Single edits to a nanobody against a bacterial DUF1643 protein

The target is a bacterial DUF1643 domain-containing protein, or possibly one domain of it. Its site consists mostly of loops, bordered by helical residues and a short stretch of strand.

Target sequence: MFGWNRRSKMHYTSQNAQFSSCGRYRYNLERSWKEGKGRVLFIALNPSTADDQTDDPTTRRCVSFAHTWGYQKMEIVNLFAYRATYFNDLKNVAHPIGYYNDGWIAAGYDNADLVIACWGSHGNYLQRGDAIRNRFKTLHCINCNKTQQPSHPLYQKGDLKPLPMLEITKGQIWEEHGFR

Starting nanobody: QVQLVESGGGSVQAGGSLRLSCAASGNTDSLEMMGWFRQGPGKEREGVASIELSYNFPYYTDSVKGRFTISQDNAKNTIYLQMNSLKPEDTAMYFCAGTNLVITKPLEVSNYEYWGRGTQVTVSS

Structure prediction before any mutation:
């Protein structure tokens, strides 16, 4: 079995992605490998260039985290299913979430052992981050950024462990103790 | 490769307290989550409290919040359940459980791979 590192290819036992019929929306992306057990769901901001056969830097980073943590499978879903490289392009789209997207997120949540929020500072757009936090009682993240949003995977040290997000979900100094 | 041994069960009157202990041995460095589960007469096993060991971060089922406290002693590879204000409905076999994965749904029985044999807690009126 080939070991994982940034300079070597990961050998997937399965790789898939689900797109809308028009191709403009990616509802999920999945990767599986031989080692480990269990499944991680990553909830990111929006898809860029990765598909069923091709990884982008975000996908590689998510795979690296999930593999390092001991999981065998990972899935990426997004706050917005519309494919765009830049956030400003996403803001010019009439329907950036995608009609089926919330169903894909919910199914991914139900199927996962670990759920990582990693949508970054733009997660406040259209209150999407708040909508996910309100719907799903428990979440984890890789880290919390300066805006108290769950950090994007690309800018994080590779040795971080999943962090419980209840403290981050409240997003303020008034966490479980309320306003003081 | 992890062994879990519970202790501290017994009989107590309603309103009383008990402290359960669970000592882990074997490959304990691999553990990420530990917890307490219980099974009452004629009921299915249910989550009571669990803890993410790395962050000392606890979870509780609603019926025990404010009464039970989960804690850990990393030097002894041991977790505890301090049970205060015990009620007859707390009567159950209490099991320690553990897993090598961080779990987003930490009170679901199916997410845990290592189990102790259990310790009986009986609360009389």
């Amino acid at each position: 079995m080939f070991g994982w590192n940034r300079r070597s290819k990961m050998h997937y036992t399965s790789q898939n992605a689900q797109f809308s019929s028009c191709g403009r929306y990616r509802y999920n992306l999945e990767r599986s490998w031989k080692e480990g057990k269990g499944r991680v769901l990553f909830i990111a901001l929006n898809p860029s260039t990765a598909d069923d056969q091709t990884d982008d830097p975000t996908t590689r980073r998510c795979v690296s985290f999930a593999h390092t943590w001991g999981y065998q499978k990972m899935e990426i879903v997004n706050l917005f299913a519309y494919r765009a490289t830049y956030f400003n392009d996403l803001k010019n789209v009439a329907h950036p979430i995608g009609y089926y997207n919330d169903g894909w997120i919910a199914a991914g949540y139900d199927n996962a052992d670990l759920v990582i929020a990693c949508w970054g500072s733009h997660g406040n757009y259209l209150q999407r981050g708040d909508a996910i936090r309100n719907r799903f009682k428990t979440l984890h993240c890789i880290n919390c950024n300066k805006t108290q949003q769950p950090s994007h995977p690309l800018y994080q040290k590779g040795d971080l462990k999943p962090l419980p997000m209840l403290e981050i979900t409240k997003g303020q100094i008034w966490e479980e103790h309320g306003f003081r | 490769q992890v062994q879990l041994v519970e202790s501290g069960g017994g009989s107590v009157q309603a309103g009383g307290s008990l402290r359960l202990s669970c000592a882990a041995s074997g490959n304990t460095d691999s553990l990420e989550m530990m917890g307490w589960f219980r099974q009452g007469p004629g009921k299915e096993r249910e989550g009571v409290a669990s803890i993410e060991l790395s962050y000392n971060f606890p979870y509780y089922t609603d019926s025990v919040k404010g009464r039970f406290t989960i804690s850990q002693d990393n030097a002894k590879n041991t977790i505890y359940l301090q049970m205060n204000s015990l009620k007859p409905e707390d009567t159950a076999m209490y099991f320690c459980a553990g897993t090598n994965l961080v779990i987003t749904k930490p009170l679901e029985v199916s997410n845990y791979e290592y189990w102790g044999r259990g310790t009986q807690v009986t609360v009389s009126s």

Residues are numbered sequentially along each chain, not by an antibody convention. All structures here are predicted, and every binding outcome is computed from them rather than measured. Each round makes one edit to the working design, the best so far.

Round 1. L101D, in CDR3, seems to hurt predicted binding severely. The leucine rests against target K37 and Y71, whereas the aspartate variant has no reliable docked position. Despite the nearby lysine, this spot probably needs a nonpolar surface more than a negative charge.

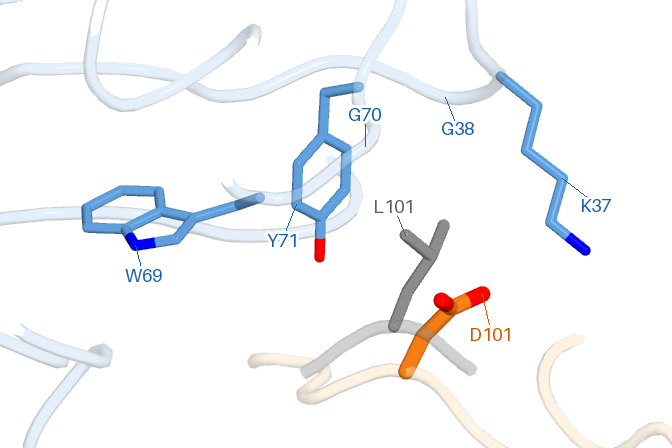
L101D beside target K37, G70 and Y71, with the old side chain gray, the new one orange and target residues blue. Throughout, dashed lines are the polar contacts of just the one model drawn; the description keeps to bonds found in a majority of the models.

Round 2. Swapped into the working design, T104W in CDR3 sharply impairs modelled binding. The threonine nestles among target Y109, L114, V115 and T138. Its side chain hydrogen-bonds to target H140 and the V115 backbone, and its backbone to D113 and T138. The variant cannot be placed with confidence, probably because tryptophan overfills this niche and lacks the hydroxyl.

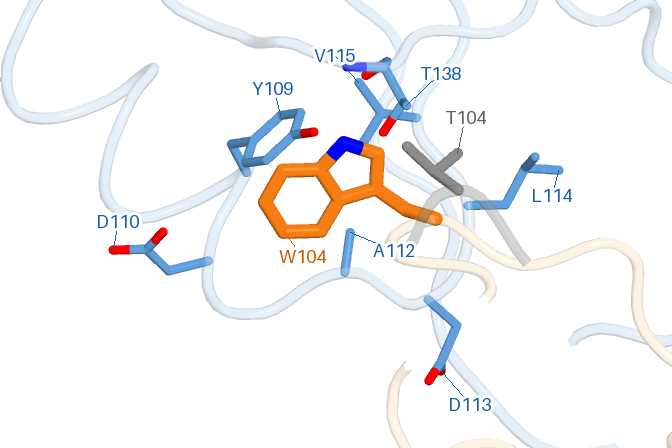
T104W laid onto the earlier pose, near target Y109, D113, L114, V115 and T138.

Round 3. According to the structural model, K105L in CDR3 greatly decreases binding. The lysine lies along target Y109 and hydrogen-bonds to the backbone of Y109 and D110. Leucine has no amino group to offer those carbonyls, which may be why no dependable complex emerges.

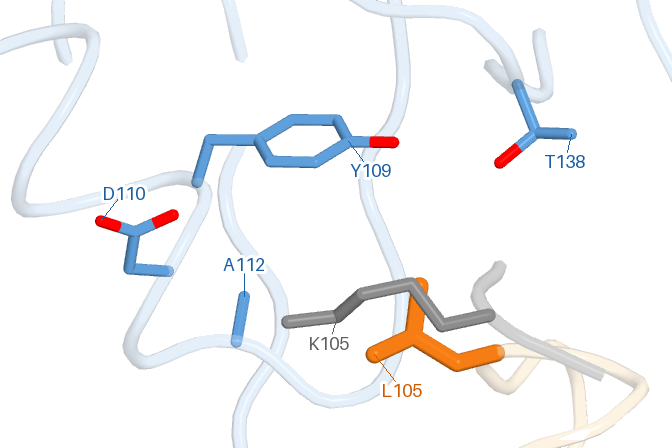
K105L laid onto the earlier pose, near target Y109, D110 and A112.

Round 4. On this prediction, Y55W in CDR2 would make binding much weaker. The tyrosine sits against target L163 and P164, but with tryptophan the docking becomes uncertain. Aromatic character alone appears insufficient here.

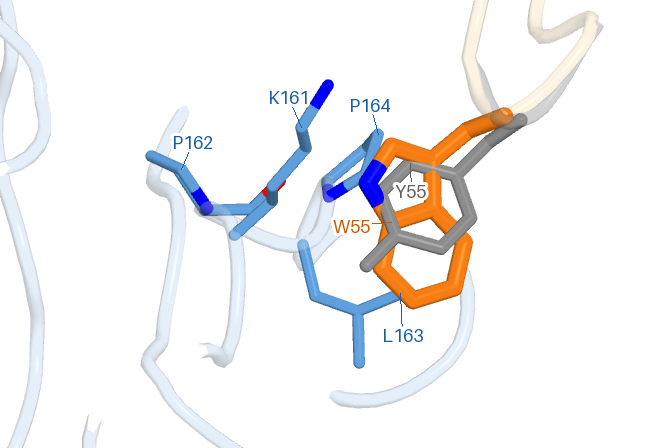
Y55W laid onto the earlier pose, beside target K161 through P164.

Round 5. Benchmarked against the working design, the CDR2 variant F57Y ranks about equally for predicted binding. Either ring covers target P164 and L166, and the added hydroxyl finds no hydrogen-bond partner on the target. The working design keeps F57.

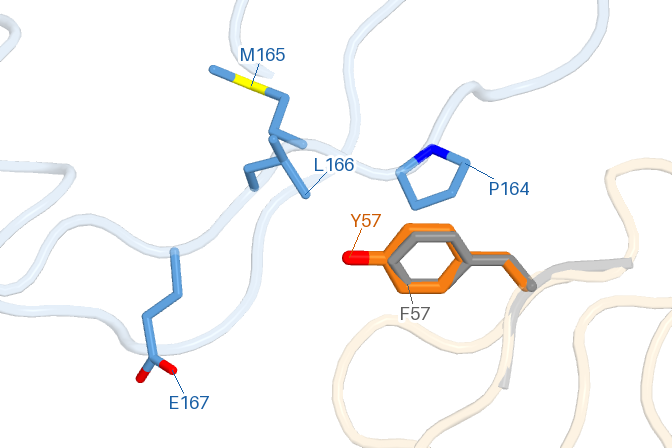
F57Y beside target P164 and L166.

Round 6. The computed binding outcome for I103T in CDR3 is a gain. Isoleucine only grazes target D113 and H140, while threonine hydrogen-bonds to the D113 backbone. Binder L101 also reaches target G70, and binder K105 bonds to the target A112 backbone. In exchange, binder V102 loses target L114, and binder T104 its backbone bond to target T138. The likely benefit is a similarly branched residue that can engage an available backbone group. I103T is carried forward.

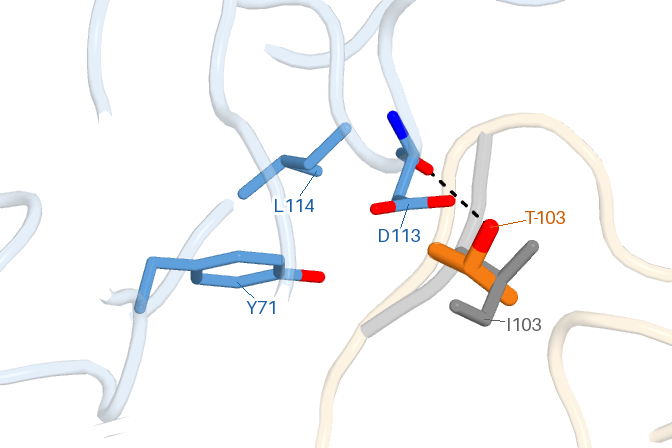
I103T near target Y71, D113 and L114.

Round 7. E32D, in CDR1, seems to hurt predicted binding badly. Glutamate forms a salt bridge with target K161, which the shorter aspartate scarcely reaches. The nanobody shifts, losing hydrogen bonds from its S54, T104 and K105 to target K161, H140 and Y109, respectively. The damage may come from this wider disturbance.

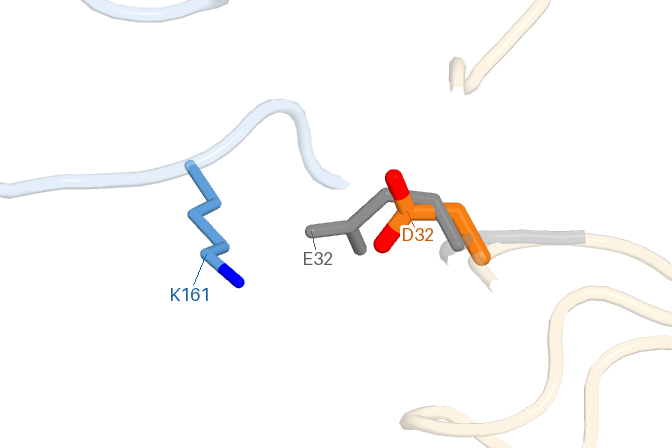
E32D beside target K161.

Round 8. Introduced into the working design, L101F strongly impairs modelled binding. Leucine contacts target K37, G70 and Y71, while phenylalanine keeps only K37. Binder K105 gains contact with target D110, but binder V102 leaves target P162, and the bonds from binder S54 and T104 to target K161 and H140 disappear. The rigid ring seems a poorer fit.

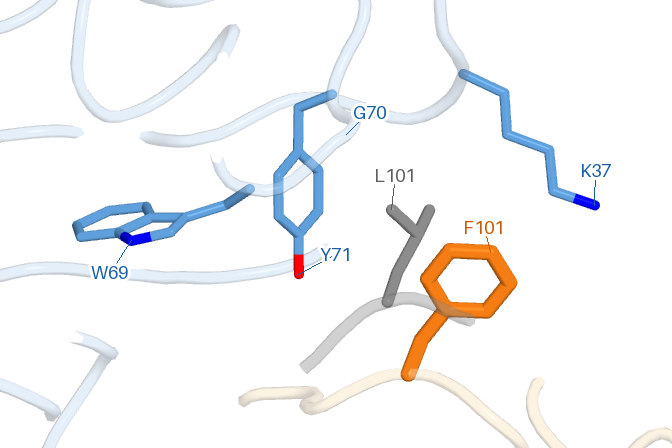
L101F near target K37, G70 and Y71.

Round 9. According to the structural model, V102F in CDR3 leaves binding essentially unaffected. The residue keeps its backbone bond to target Y71 and its contact with P162, trading H140 for K161. Binder Y55 gains packing and a hydrogen bond at target P162. This may offset the loss of the bonds from binder S54 and T104 to target K161 and H140, and of binder K105's packing on target Y109. V102 stays.

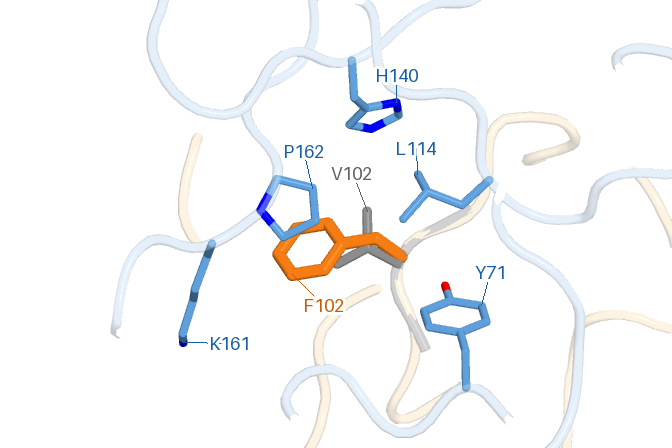
V102F among target Y71, H140, K161 and P162.

Round 10. On this prediction, Y55F would weaken binding drastically. Phenylalanine could in principle cover target L163 and P164 as tyrosine does, yet no convincing docked position results. Since tryptophan also fares poorly, the hydroxyl probably matters, although the working design's contacts do not show why.

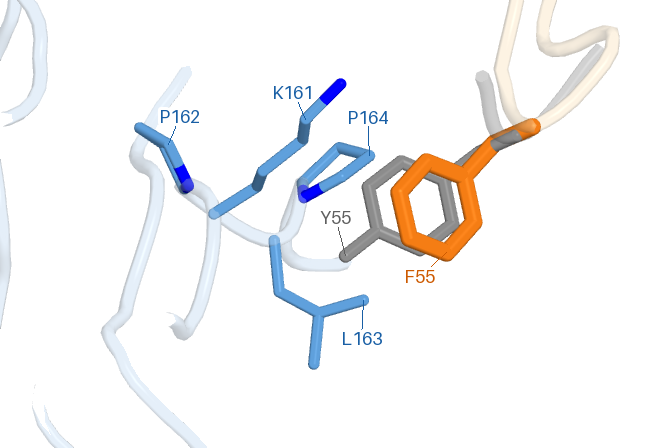
Y55F laid onto the earlier pose, beside target K161 through P164.

Round 11. Set against the working design, L101V ranks far lower for predicted binding. Valine retains target Y71 but loses K37 and G70. Binder T104 also loses its bond to target H140, and binder K105 lets go of target Y109. Valine is probably too short to span this patch.

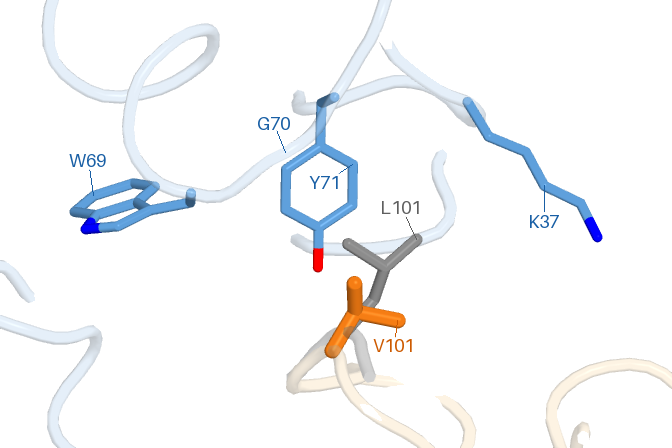
L101V near target K37, G70 and Y71.

Round 12. The computed binding outcome for K105M is a heavy loss. Lysine here packs against target Y109 and bonds to the backbone of Y109, D110 and A112; with methionine, the complex is not reliably placed. Methionine preserves much of lysine's reach, so this result and K105L both point to the charged amino group.

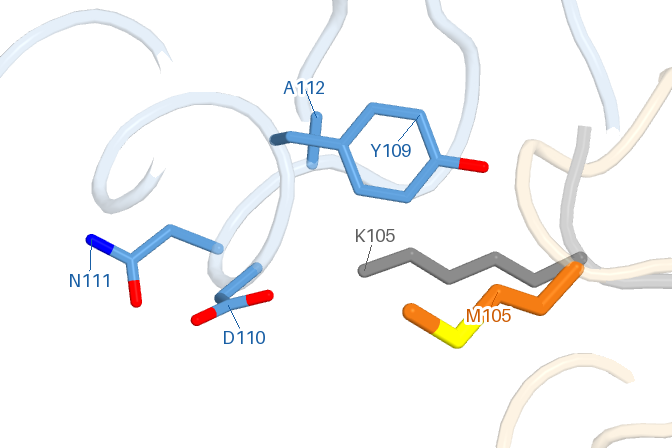
K105M laid onto the earlier pose, near target Y109, D110 and A112.

Round 13. E52A, in CDR2, appears to hurt predicted binding considerably. Glutamate hydrogen-bonds to target H140 and lies against both H140 and P164, whereas alanine makes no lasting contact. Binder K105 also loses its hold on target Y109. The long polar side chain likely helps to seat the nanobody.

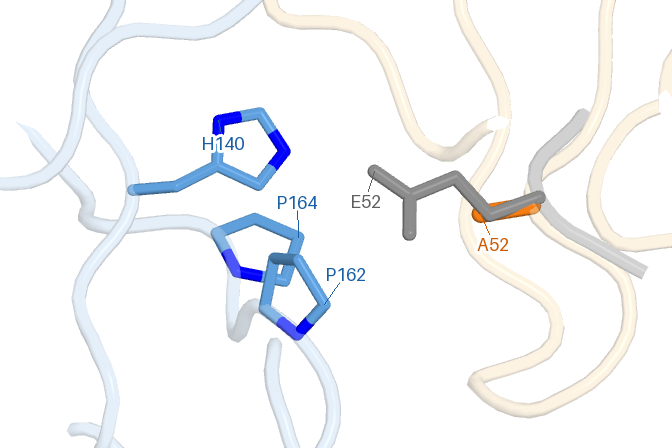
E52A near target H140, P162 and P164.

Round 14. Swapped into the working design, E32Q boosts modelled binding. The salt bridge with target K161 gives way to marginal contact, and binder E52 and T104 lose packing on target H140 and Y109, respectively. These contacts do not explain the gain. Taken with E32D, it suggests that the salt bridge is dispensable and that length or neutrality matters more. E32Q is carried forward.

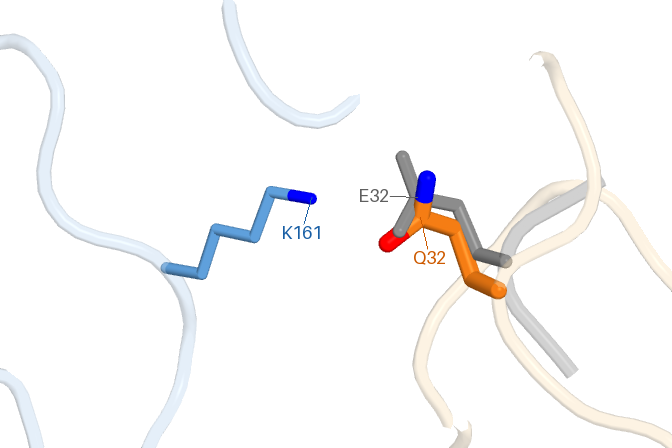
E32Q beside target K161.

Round 15. According to the structural model, L101F, now alongside Q32, decreases binding. This time phenylalanine keeps all of leucine's partners, target K37, G70 and Y71, and binder E52 regains packing on target H140. The loss is milder than in round 8, and the contacts do not account for it. L101 stays.

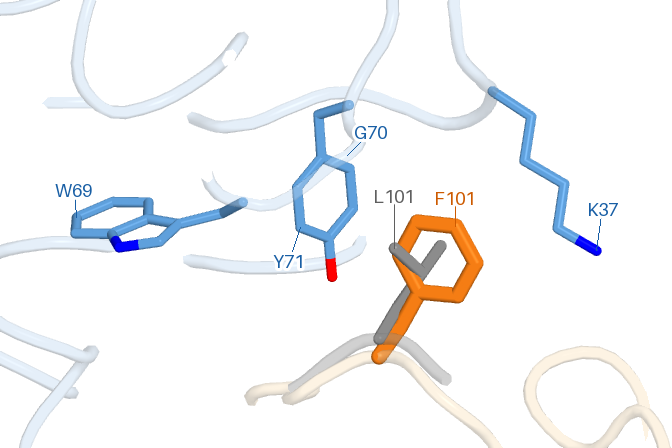
L101F in the Q32 design, near target K37, G70 and Y71.

The best design combines I103T and E32Q. It is predicted to bind far better than the starting nanobody, with a confidently modelled interface.

Final nanobody: QVQLVESGGGSVQAGGSLRLSCAASGNTDSLQMMGWFRQGPGKEREGVASIELSYNFPYYTDSVKGRFTISQDNAKNTIYLQMNSLKPEDTAMYFCAGTNLVTTKPLEVSNYEYWGRGTQVTVSS

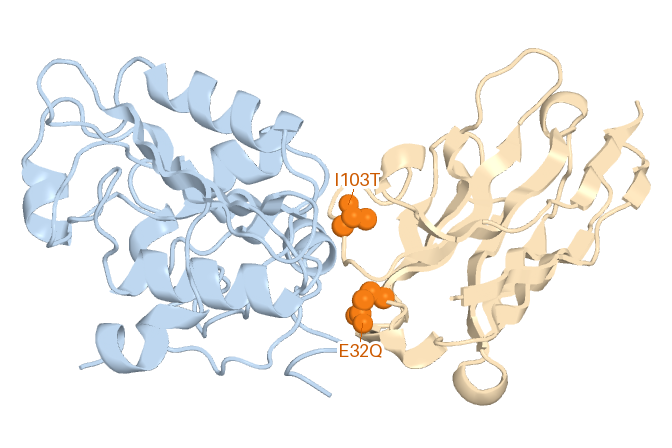
The final complex, with the target pale blue, the binder pale orange and the side chains changed from the start as orange spheres.

The predictions favor a CDR3 that combines close packing with hydrogen bonds to the target backbone. Binder position 101 does best with leucine against target K37, G70 and Y71, while 102 accepts valine or phenylalanine. Threonine suits 103, bonding to target D113, and 104, fitting against target L114, V115 and T138 while bonding to H140. Position 105 needs lysine's amino group for the backbone of target Y109, D110 and A112. Binder E113 forms a salt bridge with target K37, but its importance is untested.

In CDR2, the models favor glutamate at 52 for target H140, and tyrosine at 55, which in the final design covers target L163 and P164 and bonds to the K161 backbone. Either phenylalanine or tyrosine serves at 57, and neutral glutamine is preferred at CDR1 position 32. The predictions argue against shortening 32 or 52, replacing L101 or Y55 even with close relatives, adding bulk at 104, or making 105 nonpolar.